# Engineering a nanobody against an ABM domain protein

The target was an ABM domain-containing protein from Pseudomonadota, possibly represented by a single domain. Its site spanned strands, helices and loops, combining aliphatic and aromatic side chains with charged ones.

Target sequence: MKHLIVSYAIKPDLVEENARLIRAVFDELNAQSPKGLRYAALRDDNGRFVHIVEQADGAPGLEEHASFRAFQKSFGDRCSARPEVRELAIIGAYAMMQDAAEYPAAG

Starting nanobody: QVQLQESGGGLVQAGGSLRLSCAASGGTISKYLMGWFRQAPGKEREFVAASISKGDKTYYADSVRGRFTISRDNAKNTVYLEMNSLKPEDTAVYYCAAVLDYFFEPEDEIGYQFWGQGTQVTVSS

A model of the two together, with the target as the first chain:
Amino acid sequence: MKHLIVSYAIKPDLVEENARLIRAVFDELNAQSPKGLRYAALRDDNGRFVHIVEQADGAPGLEEHASFRAFQKSFGDRCSARPEVRELAIIGAYAMMQDAAEYPAAG
Amino acid sequence: QVQLQESGGGLVQAGGSLRLSCAASGGTISKYLMGWFRQAPGKEREFVAASISKGDKTYYADSVRGRFTISRDNAKNTVYLEMNSLKPEDTAVYYCAAVLDYFFEPEDEIGYQFWGQGTQVTVSS
């Protein structure tokens, strides 16, 4: 089981485009329901994004999806600063990402 | 923290071959996107080749496609760049680089977090 956090800032005039590309990824994932993947993407009001990915060993990665490859394209050019990627170990988790609405109603 | 050390550079005649090695320590290369970049004097560093963590996908700059081959030896925790049909324009310092394999296009230098010190390749005419 691999756990990654990716954090980065997006140029102000490209923030909504970056978010649109991410929403397309979740639309595809929700339609296909792939196994061995848990994934969340979050943003703040200042153009920063955080992705949290849990992936089972041997499971197909996000890059197997056309929408994720579209997000990857020119990703560095959209960033206003160097992205950070870290592999993490879980200490614990409690009811995350479910509290506001079960998930975005419109998928 | 993965640490990278290149070796195998040297002087070679045009048309010749060299094999570069990038030995890794402090981390397992199977977890990483591994790339080779090069920088000629007075030029910006440019992408050469990359291997994703799954080991079966490779990427090459157009200028080296068909002449260079990237490979891995997980048992030795080492990445290789086999360079054939070398040309004077291949003369550069070659750098090995790594990042946890997931979000970044392989040719995008900004995504790589760890870098070796470089090895000089000189191709004489």

Every structure and binding effect described here was calculated, not measured. Residues are numbered sequentially along each chain, rather than by an antibody scheme.

The starting nanobody relied mainly on CDR3. Its Leu100 lay against target Leu4 and Val85 to Glu87, its Phe103 and Phe104 met the target's aromatic surface, and its Ile110, Tyr112 and Gln113 made hydrogen bonds involving backbone atoms. In CDR1, Lys31 formed a salt bridge with target Glu87. Each mutant nanobody was built from and compared with the baseline, the best design so far.

## 1. p.Tyr102His and p.Tyr112Trp

These CDR3 changes left predicted binding about the same, and neither was kept. Histidine exchanged the tyrosine's contacts with target Leu4 and Gln55 for packing against Glu63. Backbone hydrogen bonds from positions 102 and 112 to target Gln72 and Arg82 survived, which may explain the tolerance.

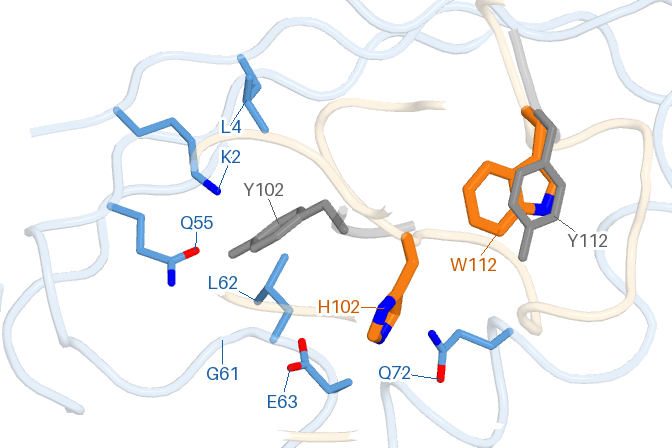
Changes p.Tyr102His and p.Tyr112Trp, with old side chains gray, new ones orange, and target residues including Leu4, Gln55, Glu63 and Gln72 blue. Dashes in these pictures mark polar contacts in a single prediction; a bond that most other predictions lack is treated as absent in the text.

## 2. p.Asp101Lys and p.Tyr112His

The calculation disfavored this CDR3 pair, so the baseline stood. Nanobody Asp101 had lacked a steady contact, while Tyr112 had bonded through its backbone to target Arg82. The mutant could not be placed reliably, leaving the cause unresolved.

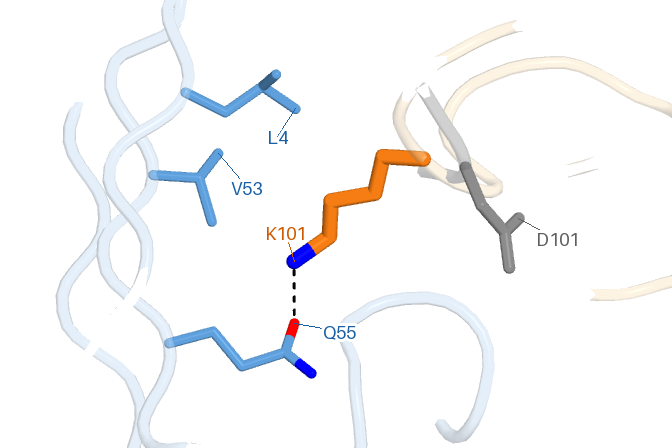
Change p.Asp101Lys beside target Leu4, Val53 and Gln55.

## 3. p.Glu109Asn

Removing this CDR3 charge was predicted to be neutral and was not adopted. Either side chain only grazed target Arg82. Nanobody Val99 and Ile110 gained packing against target Val85 and Pro83, respectively, without evident benefit.

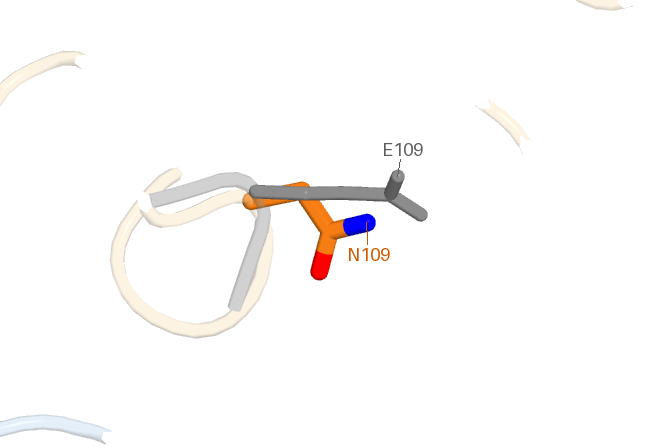
Change p.Glu109Asn, with no target residue near enough to draw.

## 4. p.Lys54Ser

This CDR2 change made little difference to the calculation, and lysine stayed. It had only brushed target Gly61 and Glu63, so serine, which made no lasting contact, probably gave up little.

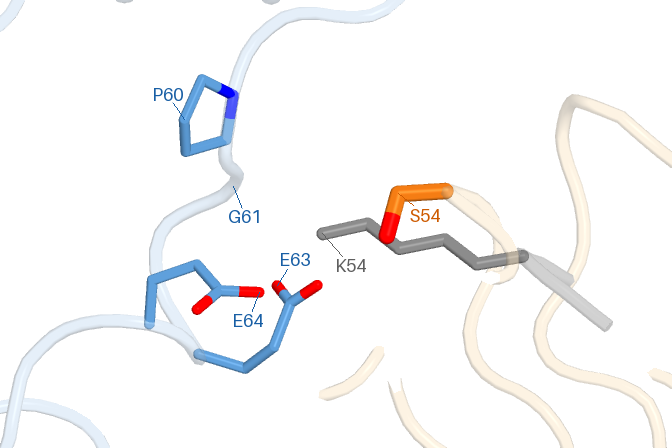
Change p.Lys54Ser near target Pro60, Gly61, Glu63 and Glu64.

## 5. p.Tyr102Pro and p.Tyr112Met

The pair was neither favored nor disfavored, leaving the starting design as baseline. Nanobody Pro102 traded target Leu4 and Gln55 for Glu63 while retaining the backbone bond to Gln72, and Met112 scarcely reached target Arg82. Gains elsewhere, including a salt bridge from nanobody Lys57 to target Glu64, may have offset the losses.

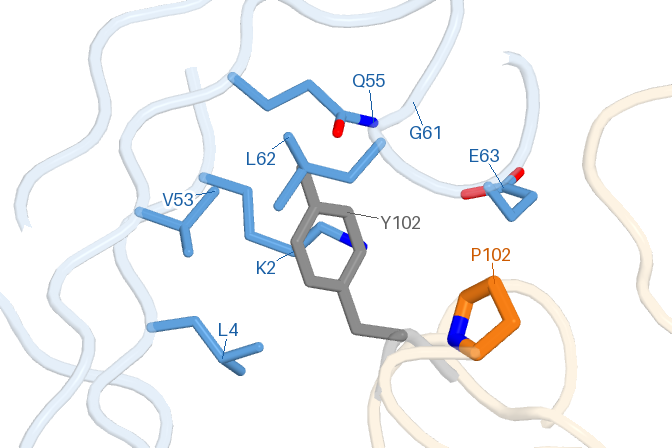
Change p.Tyr102Pro among target Leu4, Val53, Gln55 and Glu63.

## 6. p.Lys57Arg and p.Tyr102Phe

Together these changes were predicted to improve binding, and both entered the baseline. In CDR2, Arg57 formed salt bridges with target Glu63 and Glu64, where lysine had made no steady contact. Lacking the hydroxyl, nanobody Phe102 lost the hydrogen bond to target Gln55 and packed against Leu4 and Val53, keeping its backbone bond to Gln72. Either charge pairing or a better hydrophobic match could have supplied the gain.

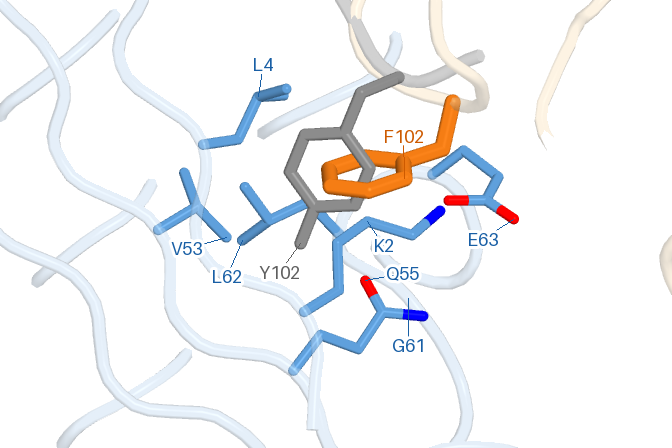
Change p.Tyr102Phe beside target Leu4, Val53 and Gln55.

## 7. p.Phe103Leu

Leucine at this CDR3 position was predicted to impair binding and was discarded. The ring had contacted target Val6, His51, Phe68 and Phe71; leucine lost His51 and Phe68 and picked up Phe75. The backbone bond to target Gln72 persisted, suggesting that the altered packing suited this baseline less well.

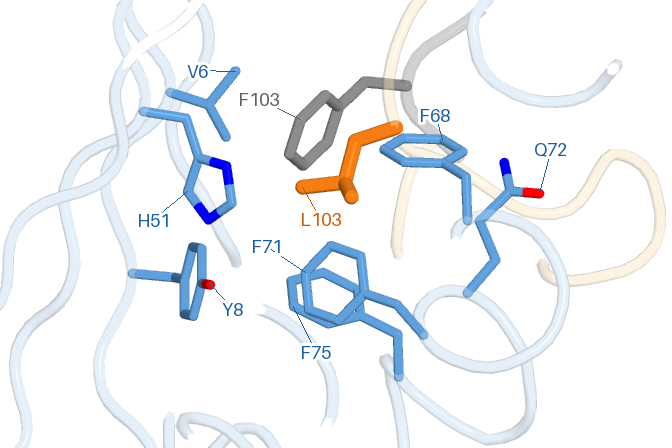
Change p.Phe103Leu among target Val6, His51, Phe68, Phe71 and Phe75.

## 8. p.Phe103Arg

Arginine was strongly disfavored by the calculation, and phenylalanine remained. No dependable model of the complex emerged. Burying a charge among target Val6, Phe68 and Phe71 would probably have been costly, although no new contacts were available to confirm this.

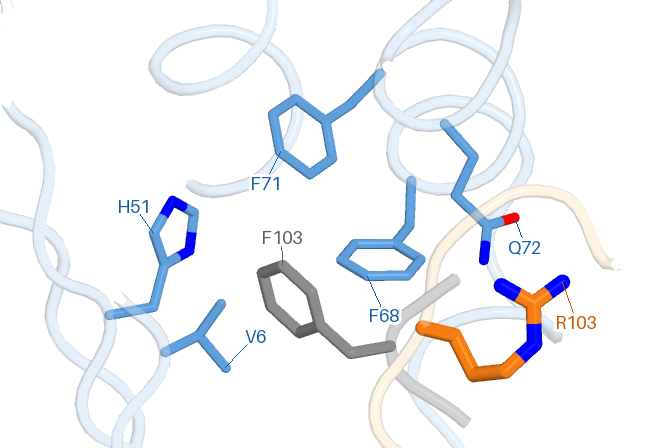
Change p.Phe103Arg with target Val6, His51, Phe68 and Phe71.

## 9. p.Phe104Leu

This neighboring change impaired predicted binding and was dropped. Phenylalanine had rested against target Phe75, Pro83 and Val85, whereas leucine merely skimmed Gln72. Hydrophobicity alone was apparently insufficient without the ring's reach and flat face.

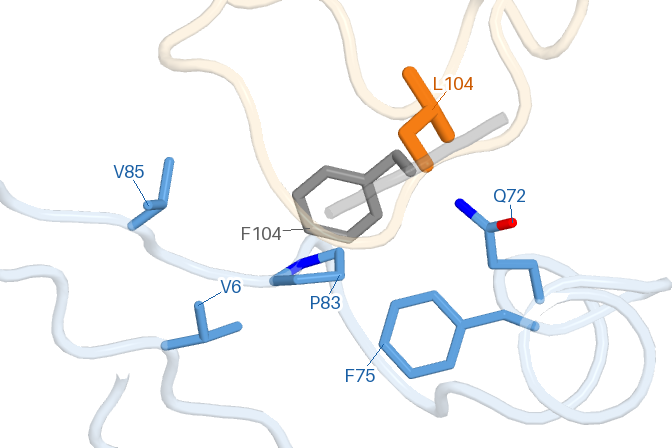
Change p.Phe104Leu near target Gln72, Phe75, Pro83 and Val85.

## 10. p.Gly55Tyr and p.Phe103Gly

The calculation favored this pair, which became the baseline. In CDR2, Tyr55 packed against target Pro60 and Glu64 and hydrogen-bonded to the Gly61 backbone, where glycine had held no contact. Nanobody Gly103 surrendered the ring's packing and the backbone bond to target Gln72.

Elsewhere, nanobody Asp101 gained a backbone bond to target Lys2 but approached the like-charged Glu63, and nanobody Phe102 lost its bond to target Gln72. The tyrosine may have outweighed the losses, or glycine's flexibility may have let CDR3 resettle; neither change was tested alone.

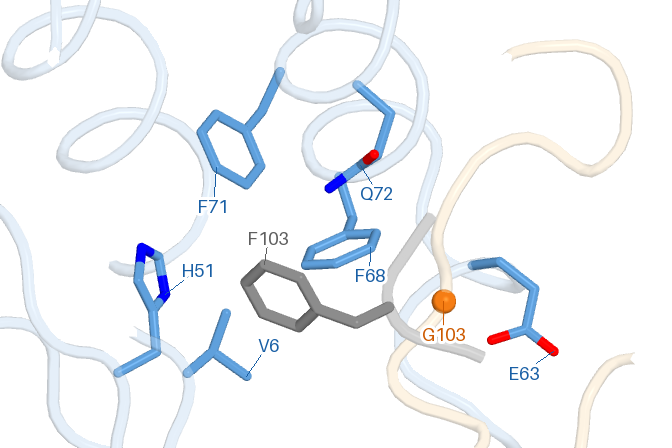
Change p.Phe103Gly with target Val6, His51, Glu63, Phe68, Phe71 and Gln72.

## 11. p.Ile110Val and p.Tyr112Ile

These CDR3 changes were predicted to impair binding severely and were rejected. Nanobody Ile110 had packed against target Gly76 and Arg82, with a backbone bond to the latter, which Tyr112 touched only lightly. A shorter side chain at 110 or β-branching at 112 might have disturbed the loop, but the mutant's placement was too uncertain to tell.

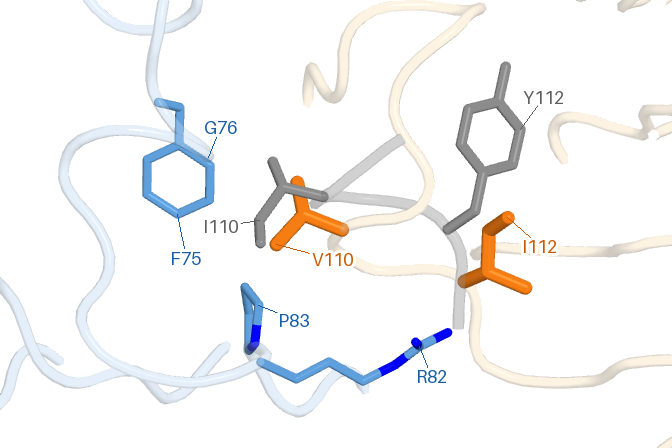
Changes p.Ile110Val and p.Tyr112Ile near target Phe75, Gly76, Arg82 and Pro83.

## 12. p.Ile110Met

Methionine was favored by the calculation and carried forward. It preserved isoleucine's contacts and extended to target Cys79 and Pro83, plausibly because a longer, unbranched chain followed this loop more closely. Nanobody Tyr55 also gained a hydrogen bond to target Glu63, while nanobody Lys31 lost packing against target Glu87.

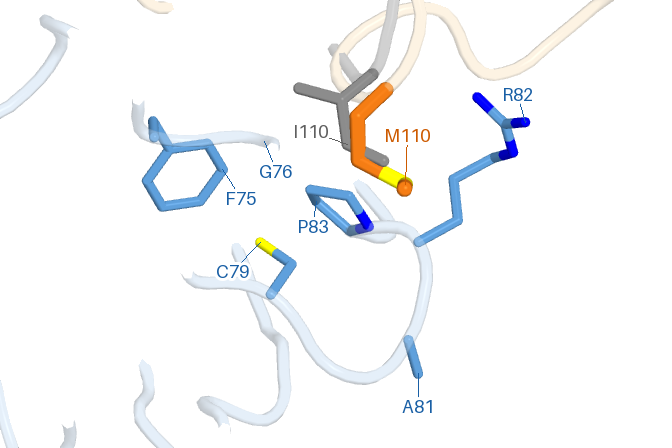
Change p.Ile110Met beside target Gly76, Cys79, Arg82 and Pro83.

## 13. p.Gly111Val

Predicted binding improved with this CDR3 change, which joined the baseline. Glycine had hardly contacted target Arg82; valine packed against target Phe75, probably covering more nonpolar surface. Other contacts shifted both ways: nanobody Phe102 regained its backbone bond to target Gln72, for example, while nanobody Phe104 left target Pro83.

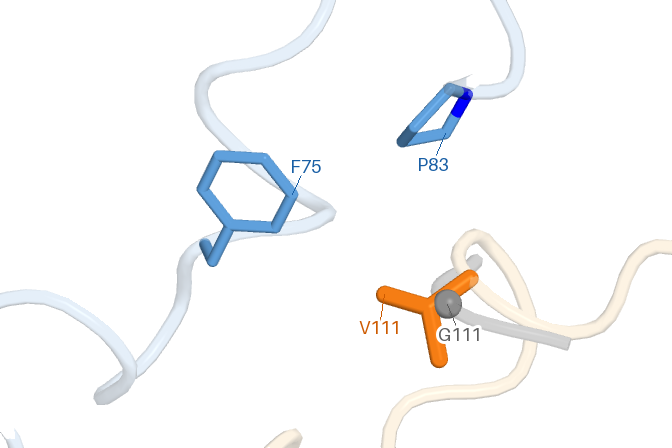
Change p.Gly111Val beside target Phe75 and Pro83.

## 14. p.Arg57Tyr

Tyrosine left predicted binding essentially unchanged, so arginine was retained. The salt bridge to target Glu64 disappeared without replacement, suggesting that it contributed little in this baseline.

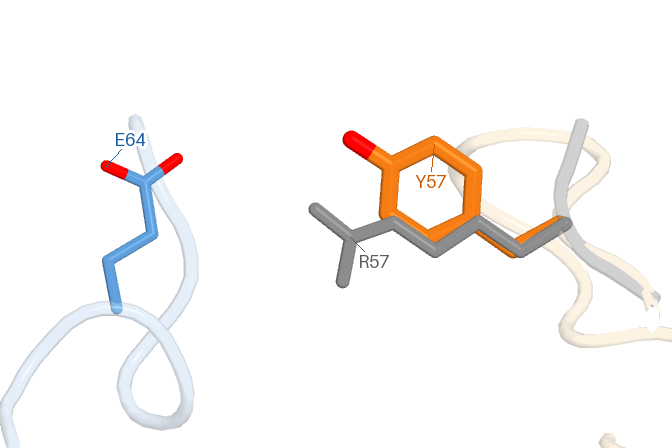
Change p.Arg57Tyr near target Glu64.

## 15. p.Tyr55Met and p.Val99Gly

The calculation strongly disfavored this combination, and the baseline held. Nanobody Tyr55 had hydrogen-bonded to target Glu63, Glu64 and the Gly61 backbone, while Val99 in CDR3 had leaned on target Val85. Neither replacement maintained a contact, and nanobody Gln113 exchanged its hydrogen bond to target Val85 for packing. Losses in both loops could have contributed.

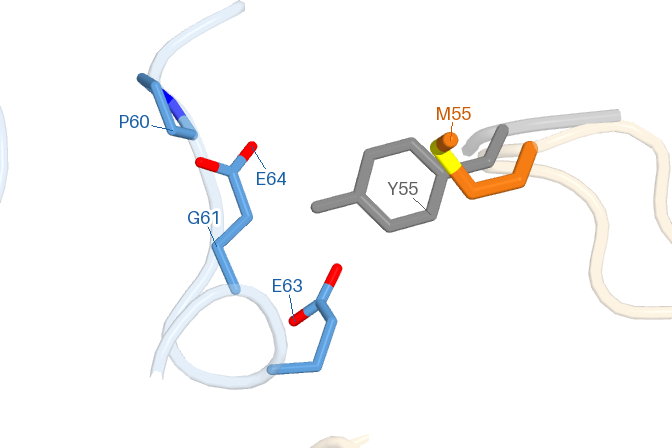
Change p.Tyr55Met with target Pro60, Gly61, Glu63 and Glu64.

## 16. p.Met110Glu

Glutamate was predicted to impair binding and was not kept. It still touched target Gly76 but lost the packing and backbone bond to Arg82, forming no salt bridge despite their opposite charges. Nanobody Gln113 also lost its bond to target Val85. Nonpolar packing apparently suited this position better than a charge.

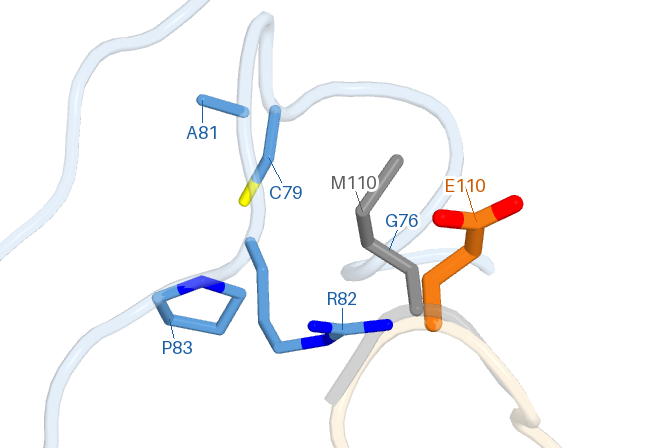
Change p.Met110Glu beside target Gly76, Cys79, Arg82 and Pro83.

## The resulting design and the target's preferences

Mutant 13 was the best design, combining p.Gly55Tyr, p.Lys57Arg, p.Tyr102Phe, p.Phe103Gly, p.Ile110Met and p.Gly111Val. Its predicted binding was far better than the starting nanobody's, and its interface was modelled with confidence.

Final sequence: QVQLQESGGGLVQAGGSLRLSCAASGGTISKYLMGWFRQAPGKEREFVAASISKYDRTYYADSVRGRFTISRDNAKNTVYLEMNSLKPEDTAVYYCAAVLDFGFEPEDEMVYQFWGQGTQVTVSS

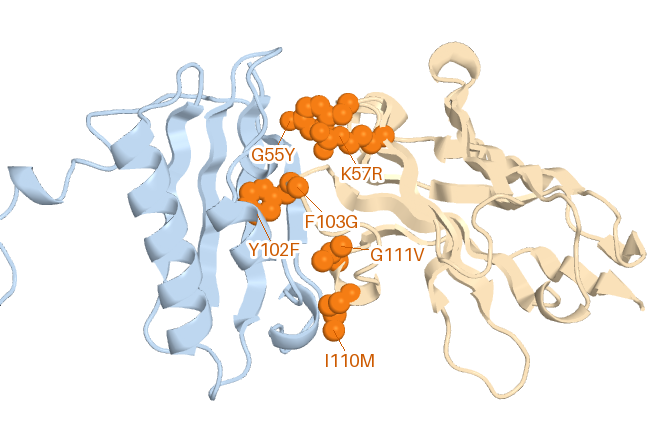
The final complex, with the target pale blue, the nanobody pale orange, and side chains differing from the start as orange spheres.

The predictions favored a hydrophobic CDR3 surface. Nanobody Val99 and Leu100 covered the target strand around Val85, and Phe104 and Val111 met target Phe75. Nanobody Phe102 finished against target Val6, His51, Val53 and Phe68, much of the surface first occupied by Phe103, suggesting that this patch welcomed a ring from either position. At nanobody position 110, flexible, nonpolar methionine was preferred against target Gly76 and Arg82.

The favored design also had polar anchors: backbone bonds to target Gln72 and Arg82, nanobody Lys31 paired with target Glu87, and nanobody Tyr55 bonded to target Gly61, Glu63 and Glu64. Charges at nanobody positions 54, 57 and 109 appeared dispensable where tested. The predictions argued against arginine or leucine at 103, leucine at 104, glutamate at 110, and removing Tyr55 and Val99 together. They also disfavored Lys101 with His112 and Val110 with Ile112, although the individual effects remained unresolved.